Designing a minibinder against a 2Fe-2S iron-sulfur cluster-binding protein

The target is a 2Fe-2S iron-sulfur cluster-binding protein from Eubacteriales.

Target sequence: MKGNVVTLTSNNRETILKIAKEQNIKIKSFCKRGICGRCLVKVIDGNVSRPTEKEIKKIGQSGIKEGYRLACQTQFSGRLKLEV

Starting binder: SKKAKLKKKFRKIRGTVRKLFKAFKNGEYKKKKGYTEEDYENLRAMIIMLDYYGENDDVPEEEAEEGKDDLKEGVKQFSPVLAKFLKKLLKQL

Modelled complex:
């Protein structure tokens, strides 16, 4: 999976998907409920919320360890560097 | 039960969407009817949602009921021609 590397910044704790939309950074999505996996991204650097049960089921523990997350489920504040 | 009947509806709709998705994969629809590459990926996502709601016994009944609205909202992400067909299909829910 090769994509663009982007940096997001948020003062408030929000989902990756919401902040990306606000900053006009396109992240593909469909269900926005952690089910379909269309919003898969890879976190390169930054602190993110704990994986949800749906993220673990969809991605797997190994994928989460590698930095894969669902943008519609994962929250952060501050600076986040990710591959979209 | 209500949940069992709803799951059966999701599975029936899944059958129709799978047939449509297979036609996209085989390239039969790519040059006609105004379809887009986004339609292909969105059909895949819809099938995943229908699998989740139709096959997963761990899904609470309340979440399965919300699945109807989620699917209908997702239809808006398709090209106009496909969205029209899928909207009619989802009326079964």
């Amino acid at each position: 999976m090769k994509g663009n590397v982007v940096t997001l910044t948020s003062n408030n704790r929000e989902t990756i998907l919401k902040i990306a939309k606000e900053q006009n950074i396109k992240i593909k999505s469909f269900c926005k409920r952690g089910i379909c996996g269309r919003c898969l991204v890879k976190v390169i650097d930054g602190n993110v919320s704990r994986p949800t049960e749906k993220e673990i089921k969809k991605i797997g523990q190994s994928g989460i360890k590698e930095g894969y997350r669902l943008a519609c489920q994962t929250q952060f504040s501050g600076r986040l560097k990710l591959e979209v | 039960s209500k949940k069992a009947k709803l799951k059966k509806k999701f599975r029936k709709i899944r059958g129709t969407v799978r047939k449509l998705f297979k036609a996209f994969k085989n390239g039969e629809y790519k040059k006609k009817k105004g379809y887009t590459e986004e339609d292909y990926e969105n059909l895949r996502a819809m099938i995943i949602m229908l699998d989740y709601y139709g096959e997963n016994d761990d899904v609470p009944e309340e979440e399965a009921e919300e699945g109807k609205d989620d699917l209908k909202e997702g239809v808006k992400q398709f090209s106009p021609v496909l969205a029209k067909f899928l909207k009619k299909l989802l009326k079964q829910l």

None of these binders was made or assayed, so every structure and effect on binding is a computed prediction.

1. The first design changed the binder's E to D at position 38, E to R at position 41 and E to D at position 63. In helix 2, E38 had formed a salt bridge with target R38 and E41 had packed against that arginine, while E63 in helix 3 had paired with target K54. Together the mutations were predicted to diminish binding, so the starting sequence remained the baseline. D38 bridged to target K28 and R38, but R41 put a positive charge beside R38, and D63 had no stable partner. Repulsion and the shorter reach at 63 may both have contributed.

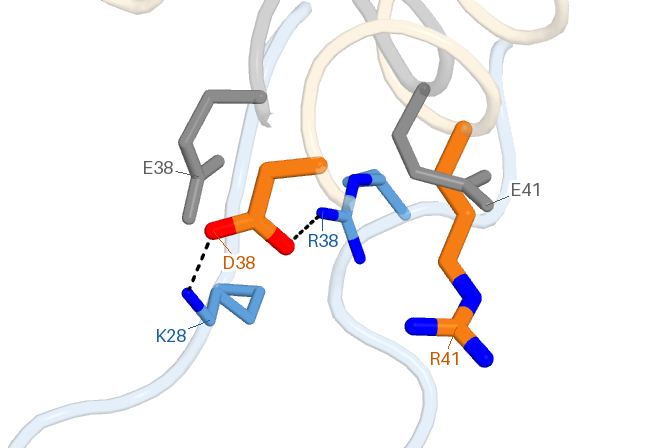
E to D at position 38 and E to R at position 41 near target K28 and R38, with old side chains gray, new ones orange and target residues blue. Throughout, dashed lines are the polar contacts of just the one model drawn; the text goes by what most predictions agree on, which may be fewer bonds.

2. Next came D to S at position 58, a binder loop residue with no lasting target contact. Predicted binding was essentially unchanged, and the baseline stood. The serine found no partner either, which probably explains why the swap mattered so little.

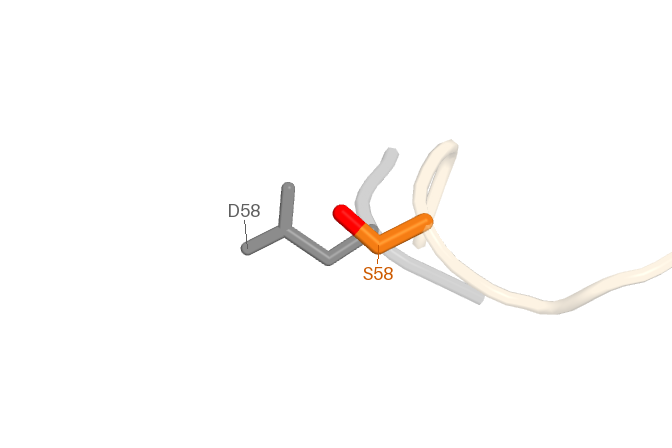
D to S at position 58, with no target residue near enough to draw.

3. Three helix 2 mutations went in together: E to W at position 38, N to W at position 42 and M to Y at position 49. Besides E38's salt bridge, N42 had hydrogen-bonded to target R38 and packed against F30, and M49 had rested on target F30 and C31. The combination was predicted to diminish binding greatly and was dropped. No reliable bound arrangement emerged, so the new contacts could not be read. Three large aromatics may have overfilled the interface, but none could be blamed individually.

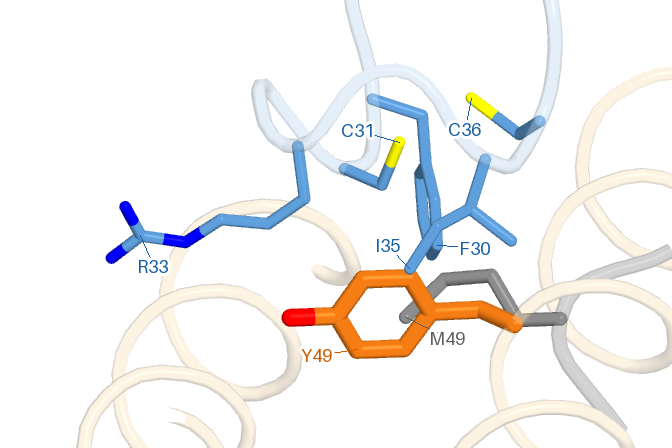
M to Y at position 49, with target F30, C31, R33, I35 and C36.

4. This design combined E to R at position 41, A to R at position 45 and I to T at position 48, all in helix 2. E41 had lain against target R38, A45 against F30 and C36, and I48 against I35 and C36. Binding was predicted to diminish sharply, leaving the baseline as it was. R41 made no steady contact, R45 packed in but brought its charge close to target R38, and T48 only grazed I35 and C36. Charge repulsion and lost hydrophobic packing were both plausible causes.

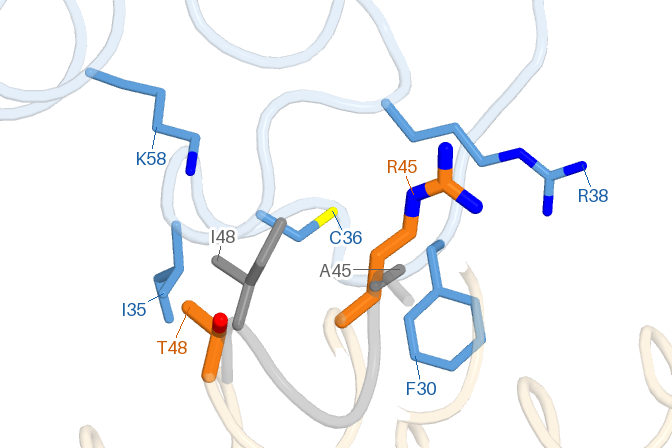
A to R at position 45 and I to T at position 48, with target F30, I35, C36, R38 and K58.

5. Binder Y52, in helix 2, had packed against target I35. Changing Y to S at position 52 was predicted to diminish binding, and the tyrosine stayed. Serine hardly reached I35, suggesting that the ring supplied useful cover for this hydrophobic side chain.

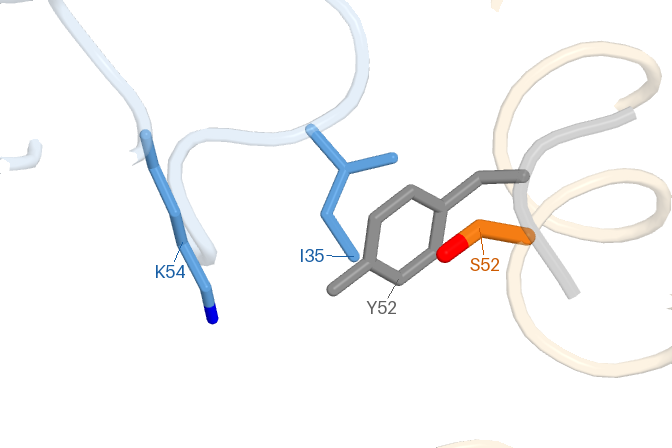
Y to S at position 52, with target I35 and K54.

6. The mutation E to W at position 63 replaced the binder glutamate that had paired with target K54. It was predicted to diminish binding and was not kept. Tryptophan settled on nothing in the target, so the design apparently gave up a salt bridge for no return.

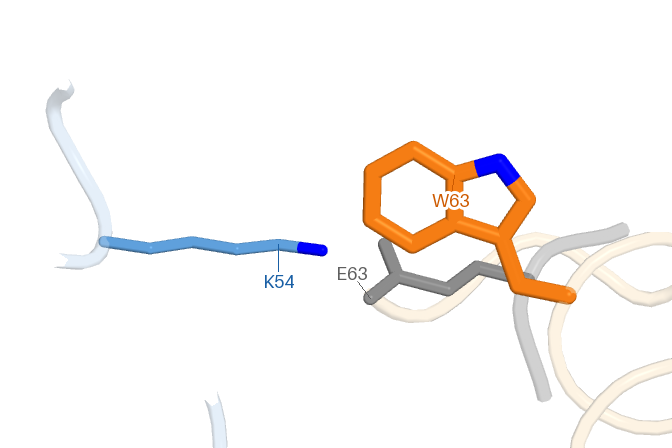
E to W at position 63, with target K54.

7. The small binder residue sitting against target F30 and C36 was changed from A to L at position 45. Predicted binding held about level, and the baseline did not move. Leucine kept both contacts and also reached target R38, but binder E41 lost its packing on R38 and I48 its packing on C36. The gains and losses seemed to cancel.

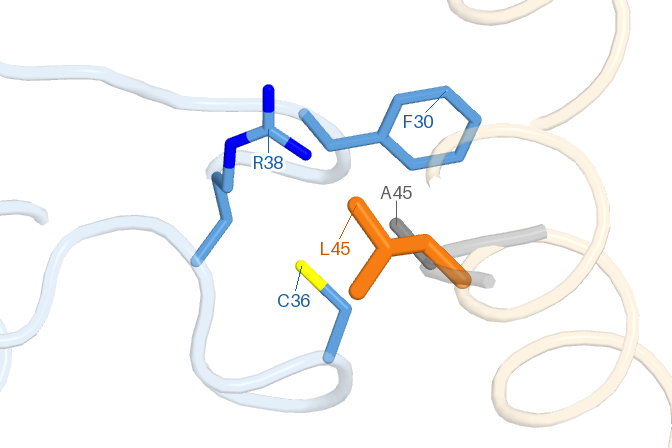
A to L at position 45, with target F30, C36 and R38.

8. The same alanine, beside target F30 and C36, was then changed from A to D at position 45. This was predicted to boost binding, and the design became the baseline. Aspartate preserved the packing and formed a salt bridge with target R38. Binder E38 lost its own bridge to that arginine, E41 traded packing for a backbone hydrogen bond to it, and binder R44 now lay near its like charge. Since leucine had not helped, a well-placed negative charge was a likelier explanation than added size.

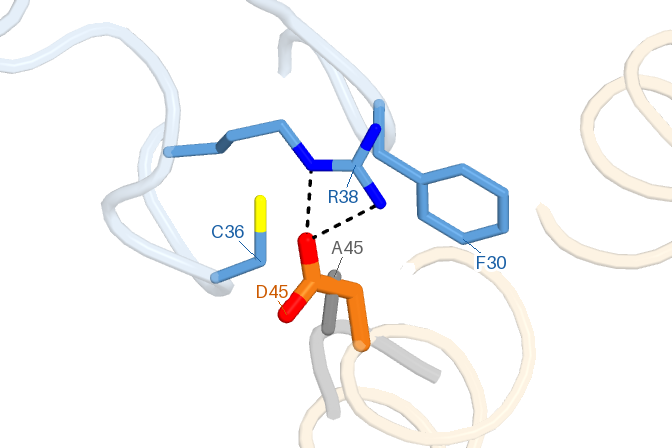
A to D at position 45, with target F30, C36 and R38.

9. Three binder loop mutations followed: E to K at position 28, N to D at position 56 and D to S at position 58. Neither E28 nor N56 had a steady target contact, and D58 only brushed target K57 in this baseline. The set was predicted to boost binding, and all three were carried forward. D56 gained a salt bridge with K57, while K28 had no partner and S58 still only brushed the lysine. The new bridge was the most visible explanation, though this design did not isolate it.

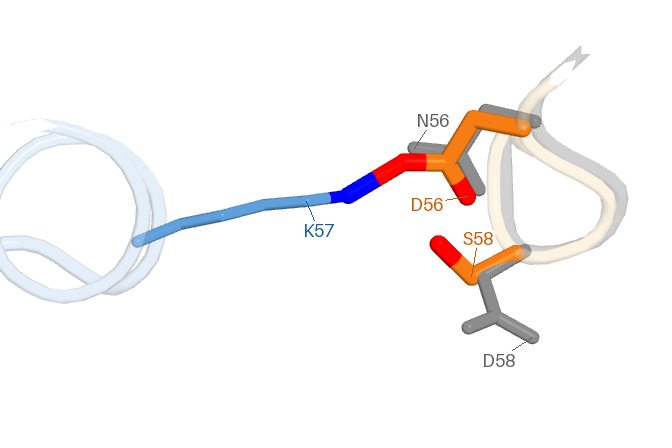
N to D at position 56 and D to S at position 58, with target K57.

10. Changing D to K at position 56 reversed the charge of the binder residue paired with target K57. The reversal was predicted to diminish binding, so aspartate remained. K56 held no steady contact, which supported the idea that an acid suited this spot opposite a lysine.

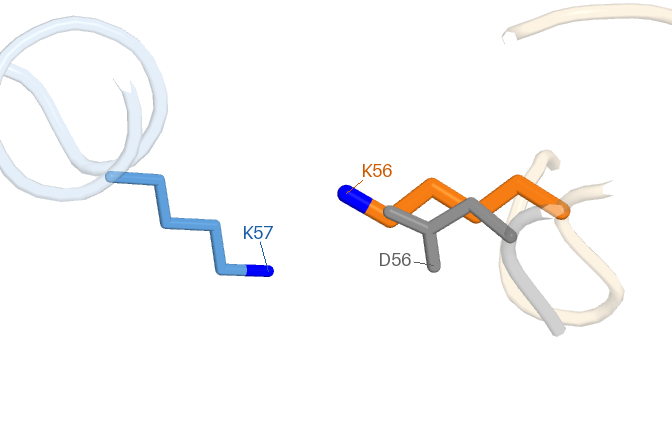
D to K at position 56, with target K57.

11. In helix 3, binder D70 had both packed against target R33 and formed a salt bridge with it. With D to W at position 70, predicted binding stayed about the same, and the baseline was retained. Tryptophan lost the bridge but still lay against R33. Aromatic rings often pack well on arginine, which may have made up the difference.

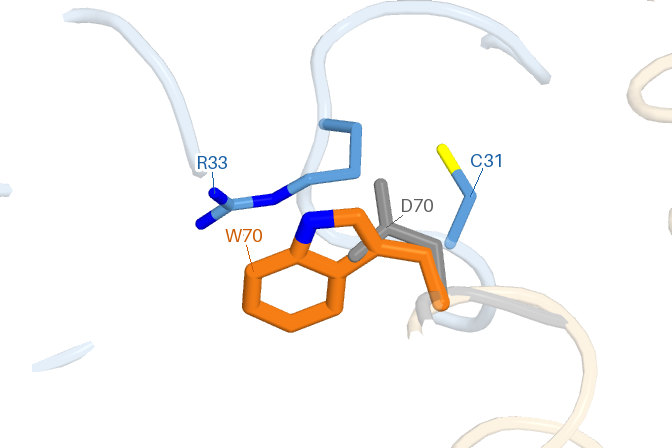
D to W at position 70, with target C31 and R33.

12. Another design revisited the binder's partner for target K54, with E to K at position 63. Binding was predicted to diminish, and the mutation was discarded. Like aspartate and tryptophan before it, lysine made no stable contact. This site appeared to need both the negative charge and the length of glutamate.

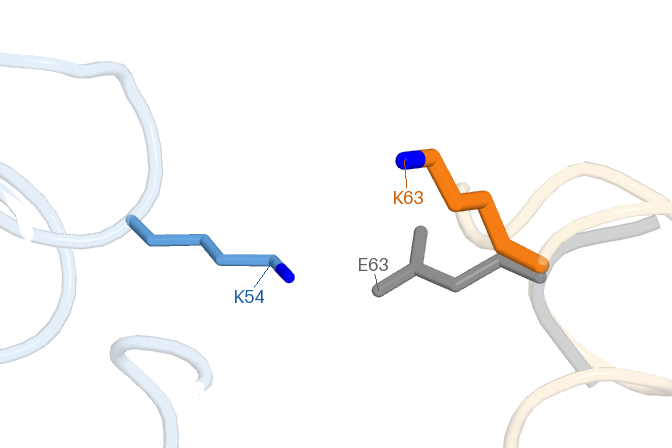
E to K at position 63, with target K54.

13. Binder G74, in helix 3, had made only glancing contact with target F30. The mutation G to V at position 74 was predicted to boost binding and entered the baseline. Valine packed against the F30 ring, probably filling space that glycine had left empty. Replacing glycine may also have steadied the helix.

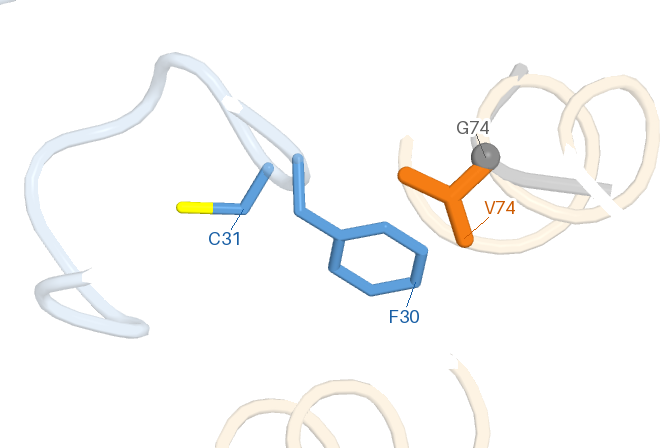
G to V at position 74, with target F30 and C31.

14. Next was Y to M at position 53, where the helix 2 tyrosine had packed against target I35. It was predicted to diminish binding, so the baseline kept Y53. Methionine scarcely touched I35. Although hydrophobic, its flexible chain apparently could not replace the broad face of the ring.

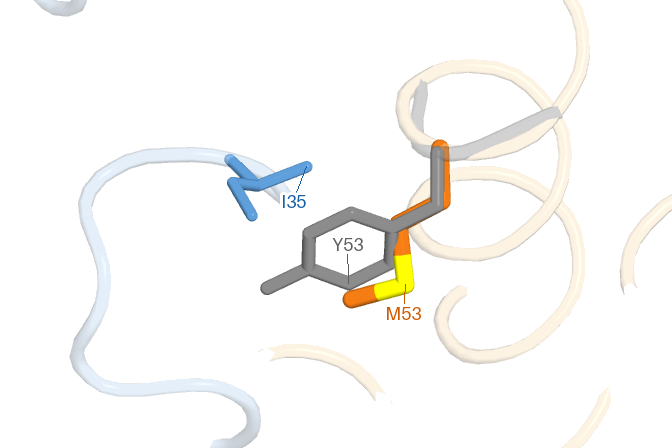
Y to M at position 53, with target I35.

15. Binder M46, in helix 2, had rested against target F30. Swapping M to F at position 46 left predicted binding roughly unchanged, and methionine was kept. Phenylalanine packed on F30 as well, suggesting that either hydrophobic side chain could do this job.

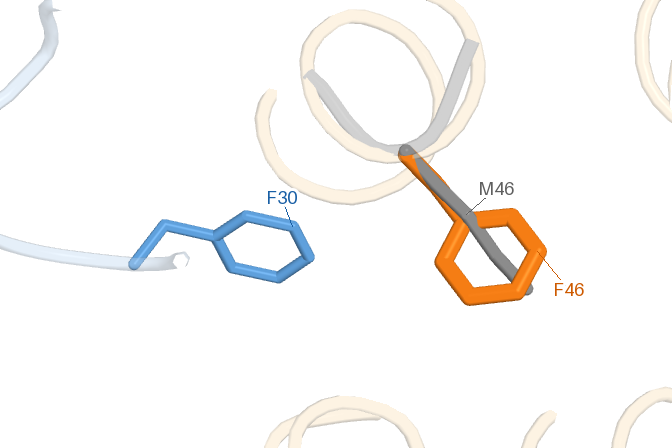
M to F at position 46, with target F30.

16. This design changed M to W at position 49, where the binder's methionine had packed against target F30 and C31. It was predicted to diminish binding severely and was set aside. Tryptophan kept those contacts and added target I35, while binder D70 stopped packing on R33. The contacts alone did not explain so large a drop. The rigid ring may have crowded the site, which would also fit the earlier design containing tyrosine here.

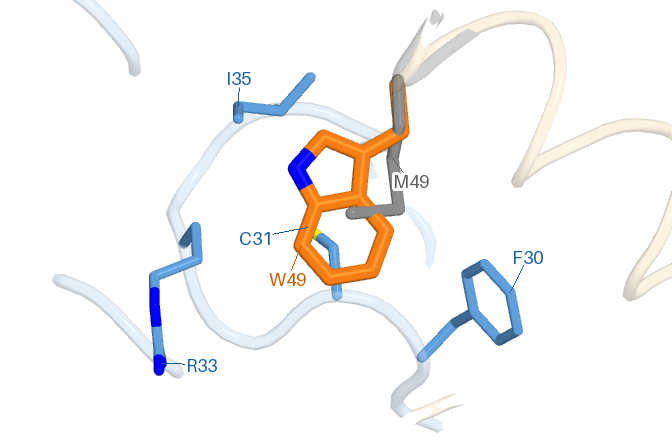
M to W at position 49, with target F30, C31, R33 and I35.

The best design overall came from step 13. It carried E to K at position 28, A to D at position 45, N to D at position 56, D to S at position 58 and G to V at position 74. It was predicted to bind far better than the starting design, with a confidently modelled interface.

Final binder: SKKAKLKKKFRKIRGTVRKLFKAFKNGKYKKKKGYTEEDYENLRDMIIMLDYYGEDDSVPEEEAEEGKDDLKEVVKQFSPVLAKFLKKLLKQL

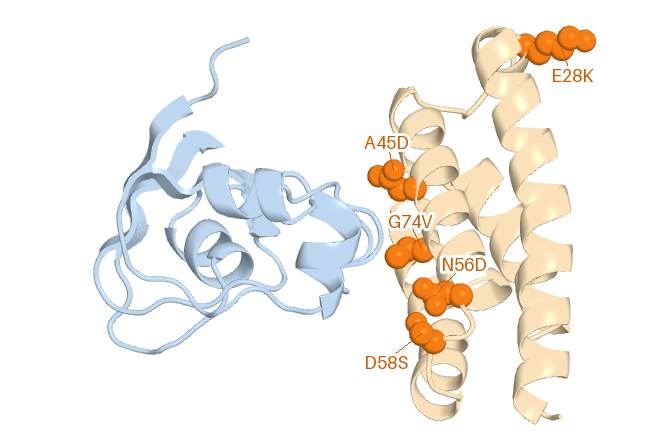
The whole final complex, with the target pale blue, the binder pale orange and side chains that differ from the start as orange spheres.

For this target, the predictions favored close packing around its loop residues F30 and I35. Binder N42, D45, M46, M49, V74, Q77 and F78 surrounded F30, while I48, Y52 and Y53 covered I35. Valine was preferred to glycine at 74, methionine or phenylalanine suited 46, and the tyrosines at 52 and 53 outperformed the replacements tried. Position 49 favored methionine, with large aromatics best avoided.

Around that patch, the predictions favored acids facing the target's basic residues: binder D45 for R38, D56 for K57 and E63 for K54. Position 70, facing target R33, accepted either aspartate or tryptophan. They disfavored lysine at 56 or 63 and, less certainly because other mutations came with them, new arginines near target R38.